Tuning an antibody Fv against a Fusobacterium DUF2470 protein

The starting design is an antibody Fv, with a heavy chain (HC) and a light chain (LC), set against a largely helical surface of a DUF2470 domain-containing protein from Fusobacterium. All structures and binding effects here are computed, not measured.

Target sequence: MKEKILNHMNSEHVESIIMYAEYYGKEKNIKTAKLVDLNDEYMVIEINGNKRINVNFIKKVTIDEIKYLLVEMSKEARNVLHPKS

Starting design: VH: DVQLQESGPSLVKPSQTLSLTCSVTGDSIESDEWSWIRKFPGNRLEYMGYVAYKLSQSYNPSLKSRISITRDTSKNQYYLDLNSVTTEDTATYYCANLGFEYWGQGTLVTVSA VL: DIVLTQSPATLSVTPGNSVSLSCRASQSVYGNLHWYQQKSHESPRLLIKAANQRASGIPSRFSGSGSGTDFTLSINSVETEDFGMYFCQQENLDGATFGGGTKLEIK

Predicted structure:
Amino acid sequence: MKEKILNHMNSEHVESIIMYAEYYGKEKNIKTAKLVDLNDEYMVIEINGNKRINVNFIKKVTIDEIKYLLVEMSKEARNVLHPKS
Amino acid sequence: DVQLQESGPSLVKPSQTLSLTCSVTGDSIESDEWSWIRKFPGNRLEYMGYVAYKLSQSYNPSLKSRISITRDTSKNQYYLDLNSVTTEDTATYYCANLGFEYWGQGTLVTVSA
Amino acid sequence: DIVLTQSPATLSVTPGNSVSLSCRASQSVYGNLHWYQQKSHESPRLLIKAANQRASGIPSRFSGSGSGTDFTLSINSVETEDFGMYFCQQENLDGATFGGGTKLEIK
């Protein structure tokens, strides 16, 4: 379950990972991002190949619920980082 | 105000590639992520996939072998290519943002010999 | 795949009466269930997001409830402009799925 989520995010949702680091992680100047681990409280993001940060989930969740929470977090981050005109 | 408009052929022959364009006005396509949805006769809606603001794409597994969604930032457009169509691909095709808040008006595509 | 089953398929109602539309998920989607309206010759319109949050500009006669597998869209005092199709929708990392729809029609 965890490994499938990591692989899926890194192959098809890289832009979401960047947005999590930027919005929730308060990082800037992100060229690359990779989701390297997660648990029921946070995910671990590697930025620019050389820095790892933890990004807390907005609530404590099971591994099964994380697939829904990550979509919700992407929507929130996008609305703040890329507001519609 | 964001507006989306589908364009492309209304009739495609079996085994050909269905190609559609979504033109976005009122905002840059780089400000969101963009999807295609289709509605079959009988009102069944199917999510087809999306393209992200940089390079990532994600597709419905049922279509993964024959679908491609791409974009052209300079034209503020994104595209659907669906290969090897059959009559079962007859549907109204909609473009929408990934959150499904903004939809085009839809374009009917009929696949018929 | 997550299957969303909407019932009834067709619901006939006299304007002014209230109705409830059902959406049942094949597995828990937690609170991540959304409702759309589609009138004839129009695009779908988002009504309710995240089970119970009205989208901007949606009249208060629309409300949503439920969590897990069982969700309800309620329309209090149906108006003539409310007739049309209603779809539920869920999404997760694997993509989105839609229910088969409920047609709301005049009795």

Numbering runs sequentially along each chain, not by an antibody scheme. Binder residues carry HC or LC, and all others belong to the target.

In the starting model, HC CDR-H1 faces R78 and K84, while CDR-H2 lies along E12, H13 and E15. LC CDR-L1 rests on E65 and Y68, and CDR-L3 reaches between the helix bearing H8 and M9 and the one bearing K67 through K75. Each round makes one mutation in the running best, initially this design.

HC S58, in CDR-H2, hydrogen-bonds to E12 and packs against it. Does HC S58->Y leave binding better or worse than in the running best? Worse, by prediction. The tyrosine only grazes E12, the salt bridge from HC K64 to E12 disappears, and HC L55 and HC S56 lose their backbone hydrogen bonds to E15. The ring probably needs more room than the site offers, unsettling the loop. The serine stays.

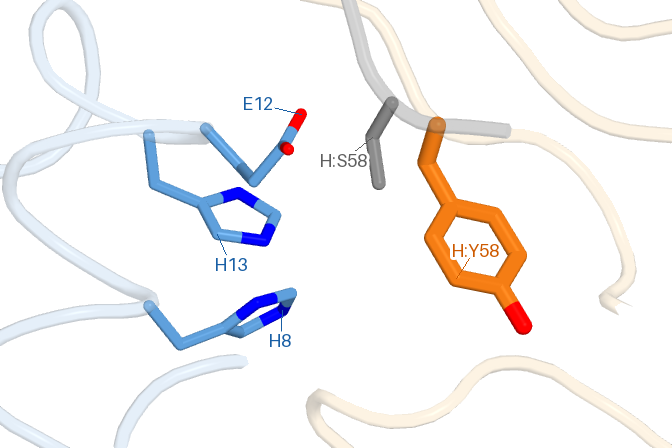
HC S58->Y near H8, E12 and H13, with the old side chain gray, the new one orange and target residues blue. The close-ups each come from a single predicted structure, whose polar contacts are dashed; a bond that most other predictions lack is treated as absent in the text.

HC Y53, also in CDR-H2, lies against E15 and R78. What is the binding outcome of HC Y53->R? No meaningful shift is predicted. The arginine instead touches and hydrogen-bonds to H82, while HC S56 loses its backbone bond to E15. Gains and losses seem to cancel, and the tyrosine is kept.

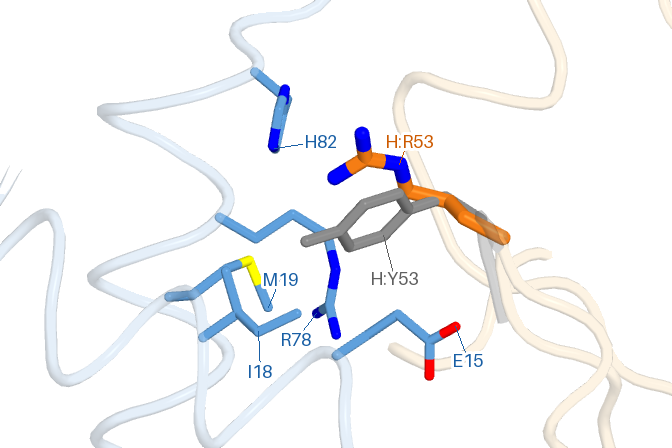
HC Y53->R with E15, I18, M19, R78 and H82.

In CDR-L1, LC Y30 packs against E65 and Y68. After LC Y30->A, how well does the binder bind? Far less well, the prediction says. Alanine still touches E65 but no longer reaches Y68. Although LC S28 and LC N32 pick up hydrogen bonds, LC N92 loses its bond to Y68 and LC L93 its backbone bond to K67. A methyl group is probably too small to cover this helix face and steady the neighboring loop, so the mutation is dropped.

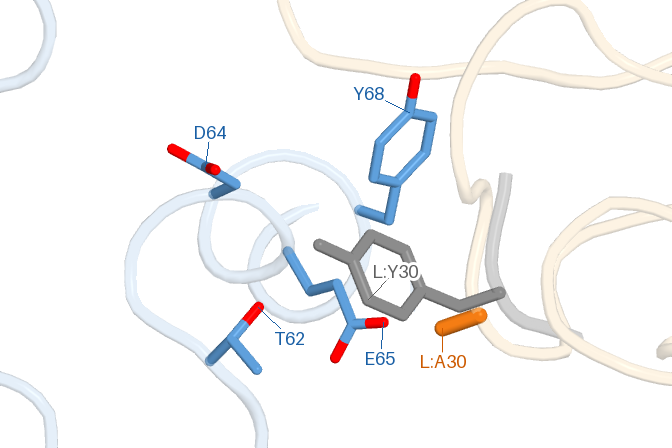
LC Y30->A with T62, D64, E65 and Y68.

HC Y50 of CDR-H2 packs on H13 and hydrogen-bonds to both H13 and the backbone of E12. Could HC Y50->L boost affinity? No, it is predicted to reduce it. Leucine makes no lasting contact with the target, and the backbone bonds from HC L55 and HC S56 to E15 vanish too. It lacks the reach and the hydroxyl of tyrosine, which likely explains the loss. The running best stands.

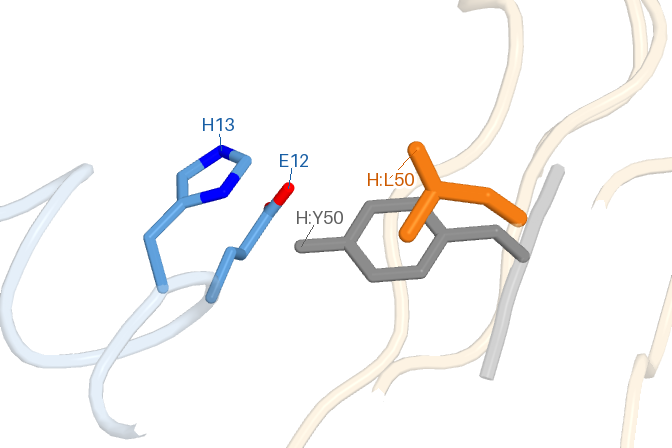
HC Y50->L with E12 and H13.

HC E33, in CDR-H1, packs against R78 and forms a salt bridge with it, while sitting close to the like-charged E15. Is HC E33->Y worth synthesizing for tighter binding? No, its predicted binding is far worse. The variant has no reliable modelled placement on the target, so its contacts cannot be read. Losing the salt bridge, adding a bulky ring, or both may outweigh any relief from repulsion. The glutamate remains.

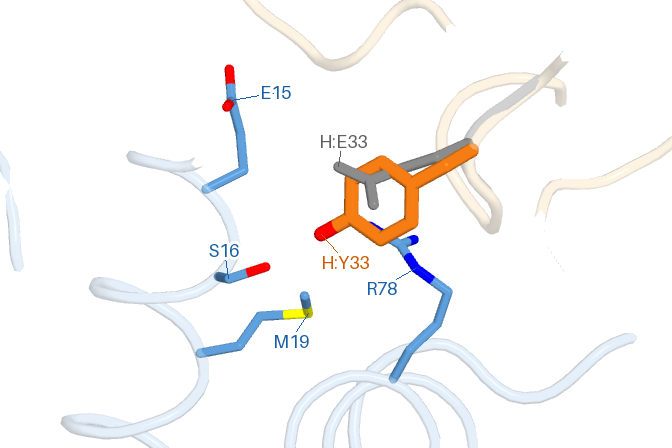
HC E33->Y laid onto the earlier design's pose, with E15, S16, M19 and R78.

LC L93, in CDR-L3, nestles among H8, M9, H13, K67, L70 and V71, and its backbone hydrogen-bonds to H8, H13 and K67. Is LC L93->I deleterious to binding? No, it is predicted to be advantageous. Isoleucine keeps those backbone bonds and trades packing on H13 and V71 for contact with I5. Branching nearer the backbone may fit the hydrophobic pocket between the helices better. This variant becomes the running best.

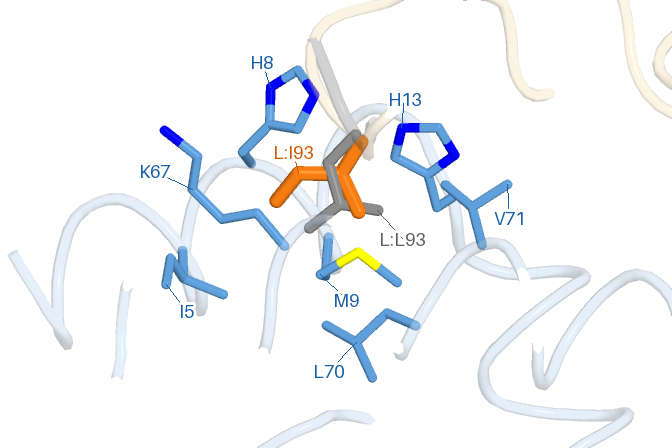
LC L93->I with I5, H8, M9, H13, K67, L70 and V71.

Next door, LC N92 packs on K67 and Y68 and hydrogen-bonds to Y68. Does LC N92->D bind better or worse than the running best? The prediction is worse. Aspartate keeps the packing and gains a salt bridge with K67, but the bond to Y68 goes, as does one that LC Y30 makes to D64 in the running best. The new ion pair may not repay the cost of stripping water from a charged group. The asparagine stays.

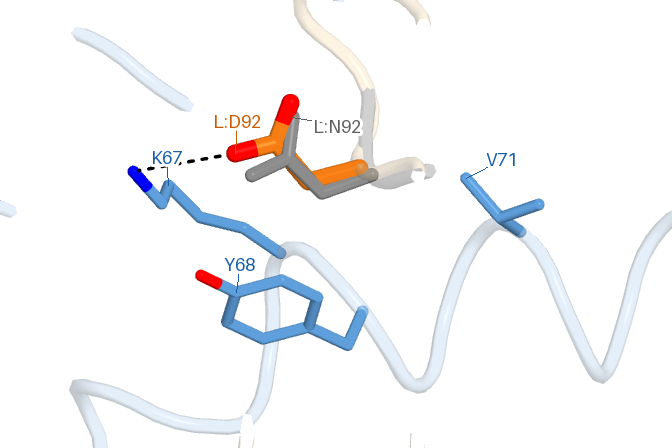
LC N92->D with K67, Y68 and V71.

HC L55, in CDR-H2, meets the target only through a backbone hydrogen bond to E15. What does HC L55->G do to binding? It brings a predicted improvement. Glycine makes the same bond, so the contacts do not explain the gain. It may let the loop turn with less strain, or simply remove a hydrophobic side chain that has no partner. The mutation joins LC I93 in the running best.

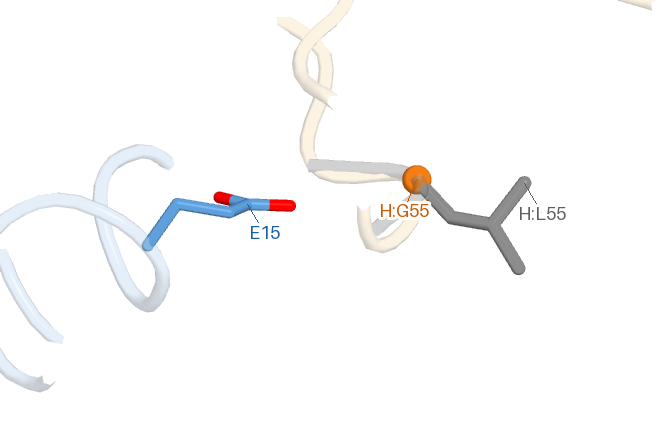
HC L55->G with E15.

In the same loop, HC A52 packs against E15. After HC A52->G, how well does the binder bind? About as well as before, by prediction. Glycine hardly reaches E15, and HC Y50 loses its bond to the E12 backbone, but HC Y53 and HC S56 gain contacts with E15. The neighbors appear to make up for the missing methyl. Alanine is retained.

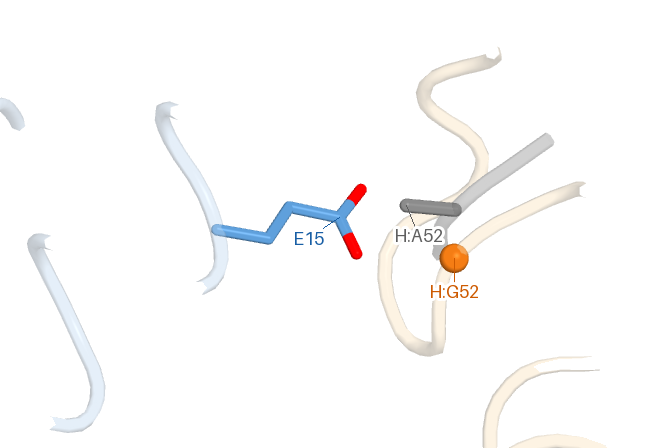
HC A52->G with E15.

LC E91, in CDR-L3, rests on V71 and forms a salt bridge with K75. Could LC E91->G raise affinity? No, a large drop is predicted, and the variant cannot be placed on the target with confidence. Glycine removes both the charge and the packing surface and may loosen the loop, and this round cannot separate those effects. The running best is unchanged.

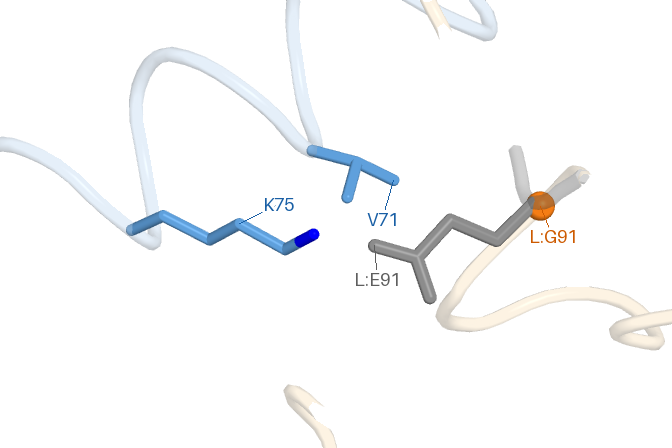
LC E91->G laid onto the earlier design's pose, with V71 and K75.

LC Y30 now hydrogen-bonds to D64 as well as packing on E65 and Y68. Is LC Y30->F worth making if the goal is tighter binding? Probably not, as predicted binding looks unchanged. Phenylalanine gives up the hydrogen bond but packs on all three residues. Together with the alanine result, this suggests that bulk matters here and the hydroxyl adds little. Tyrosine stays.

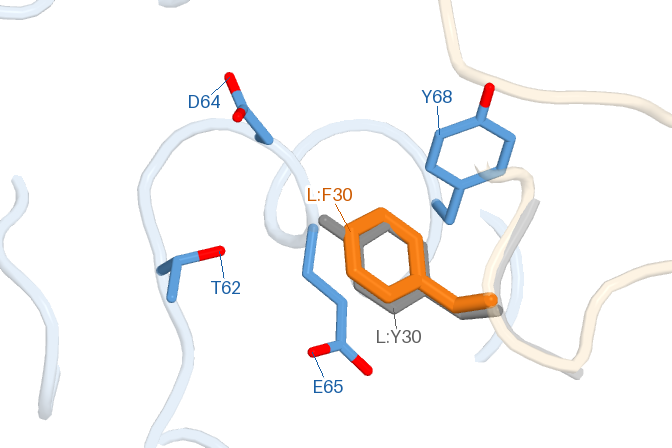
LC Y30->F with T62, D64, E65 and Y68.

HC S56, in CDR-H2, touches E12 and hydrogen-bonds to E15 through both backbone and side chain. Is HC S56->D deleterious? Yes, it is predicted to weaken binding. Aspartate packs along the stretch from E12 to E15 and bonds to the backbone of V14 and E15, but it puts a negative charge beside E15, and HC Y53 loses its packing there. Repulsion probably outweighs the broader contact, and the serine is kept.

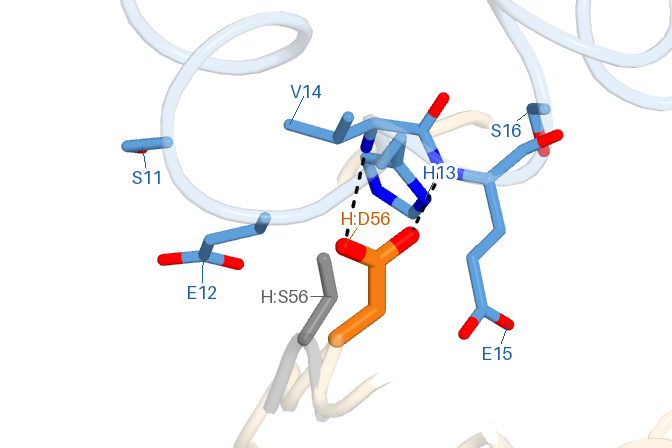
HC S56->D with E12, H13, V14 and E15.

LC N32, in CDR-L1, packs against Y68. Does LC N32->Q leave the binder better or worse off than the running best? Worse, in the prediction. Glutamine still touches Y68, so the local contacts offer no explanation. Farther away, among other shifts, HC D32 loses its salt bridge with R78 and HC Y50 its bond to the E12 backbone. The longer side chain may nudge the whole Fv. It is not carried forward.

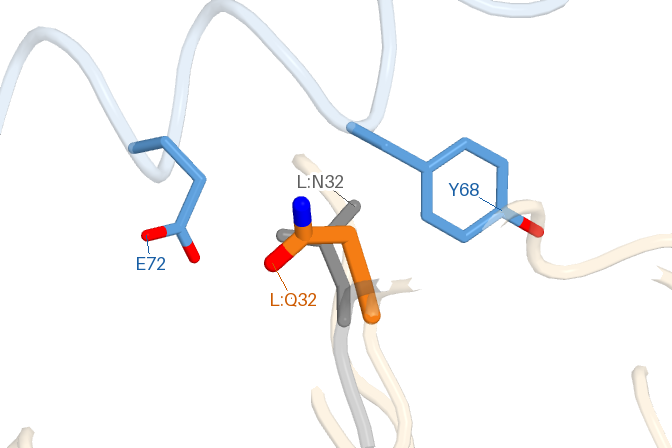
LC N32->Q with Y68 and E72.

LC Y30 still lies on E65 and Y68, with its hydrogen bond to D64. What is the binding outcome of LC Y30->L? No real change is expected. Leucine loses the D64 bond, holds on to E65 and Y68 and adds V61 and L69, while several HC contacts reshuffle. With leucine and phenylalanine tolerated but alanine not, the position seems to need a sizeable hydrophobic side chain, aromatic or otherwise. The running best keeps its tyrosine.

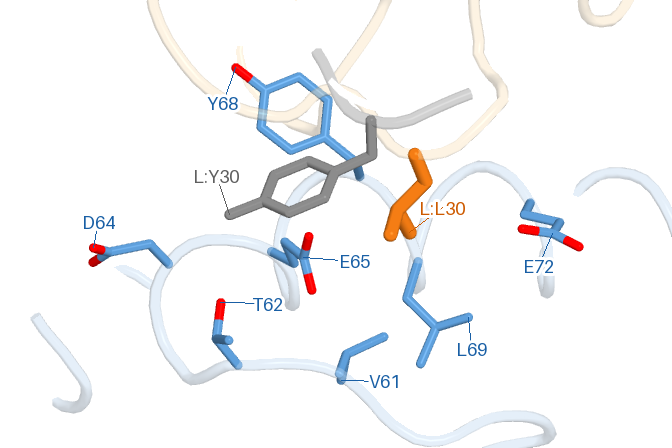
LC Y30->L with V61, D64, E65, Y68 and L69.

LC D94, in CDR-L3, forms a salt bridge with K67. After LC D94->F, how well does the binder bind? Better than before, by prediction. The salt bridge is gone, as is the hydrogen bond from LC N92 to Y68, but the ring packs against K4, H8 and K67. Lysines have long hydrocarbon stems, and covering these and the histidine ring is plausibly worth more than an ion pair competing with water. The running best takes on this mutation.

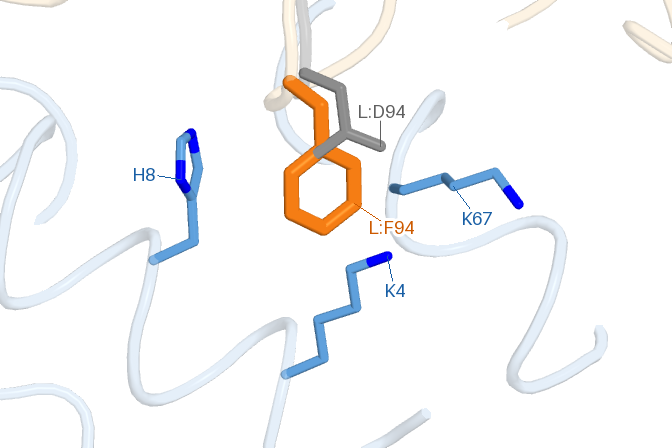
LC D94->F with K4, H8 and K67.

In the running best, HC Y53 packs on E15 and M19. Could HC Y53->F strengthen binding? No, predicted binding stays level. Phenylalanine packs on M19, R78 and H82, and its backbone hydrogen-bonds to E15. Since arginine was also neutral in an earlier design, this site appears to accept different large side chains, each finding its own partners. Tyrosine is retained.

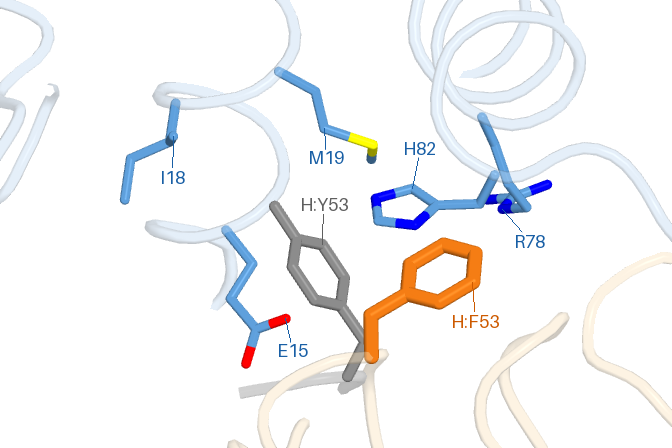
HC Y53->F with E15, I18, M19, R78 and H82.

HC A52 still packs against E15, now in a design carrying LC F94. Is HC A52->G worth synthesizing in this background? Probably not, since predicted binding is about equal. Glycine again makes only glancing contact with E15, and at K84, HC D27 takes over the packing from HC V2. Both tests suggest that the methyl contributes little, and the alanine stays.

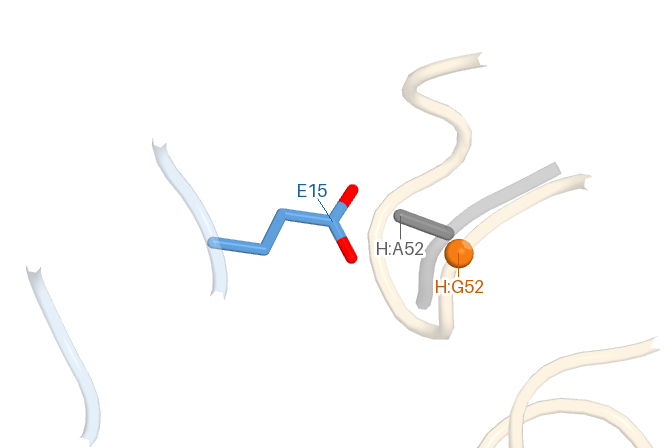
HC A52->G in the LC F94 background, with E15.

The best design overall carries LC L93->I, HC L55->G and LC D94->F. It is predicted to bind far better than the starting design, and its interface is modelled with confidence.

Final design: VH: DVQLQESGPSLVKPSQTLSLTCSVTGDSIESDEWSWIRKFPGNRLEYMGYVAYKGSQSYNPSLKSRISITRDTSKNQYYLDLNSVTTEDTATYYCANLGFEYWGQGTLVTVSA VL: DIVLTQSPATLSVTPGNSVSLSCRASQSVYGNLHWYQQKSHESPRLLIKAANQRASGIPSRFSGSGSGTDFTLSINSVETEDFGMYFCQQENIFGATFGGGTKLEIK

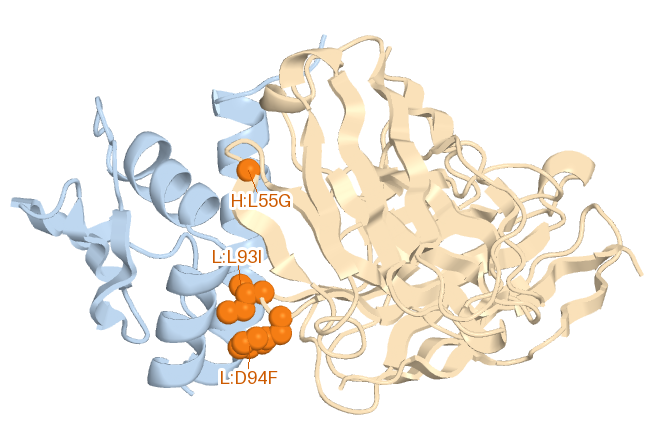
The final complex, with the target pale blue, the binder pale orange and the side chains that differ from the start as orange spheres.

Against this target, the predictions favor hydrophobic packing from CDR-L3: isoleucine at LC 93 among I5, M9 and L70, and phenylalanine at LC 94 over K4, H8 and K67. They also favor a large hydrophobic residue at LC 30 against Y68, with asparagines at LC 32 and LC 92. HC E33 and LC E91, paired with R78 and K75, appear to be anchors, though each was tested with only one replacement.

Along E12, H13 and E15, the predictions favor tyrosine at HC 50, glycine at HC 55 and small, neutral hydrogen-bonding serines at HC 56 and HC 58, while HC 52 and HC 53 allow some latitude. They argue against removing either anchoring glutamate, cutting LC 30 down to alanine, crowding E12, placing an acid beside E15, or assuming that a salt bridge to K67 must help.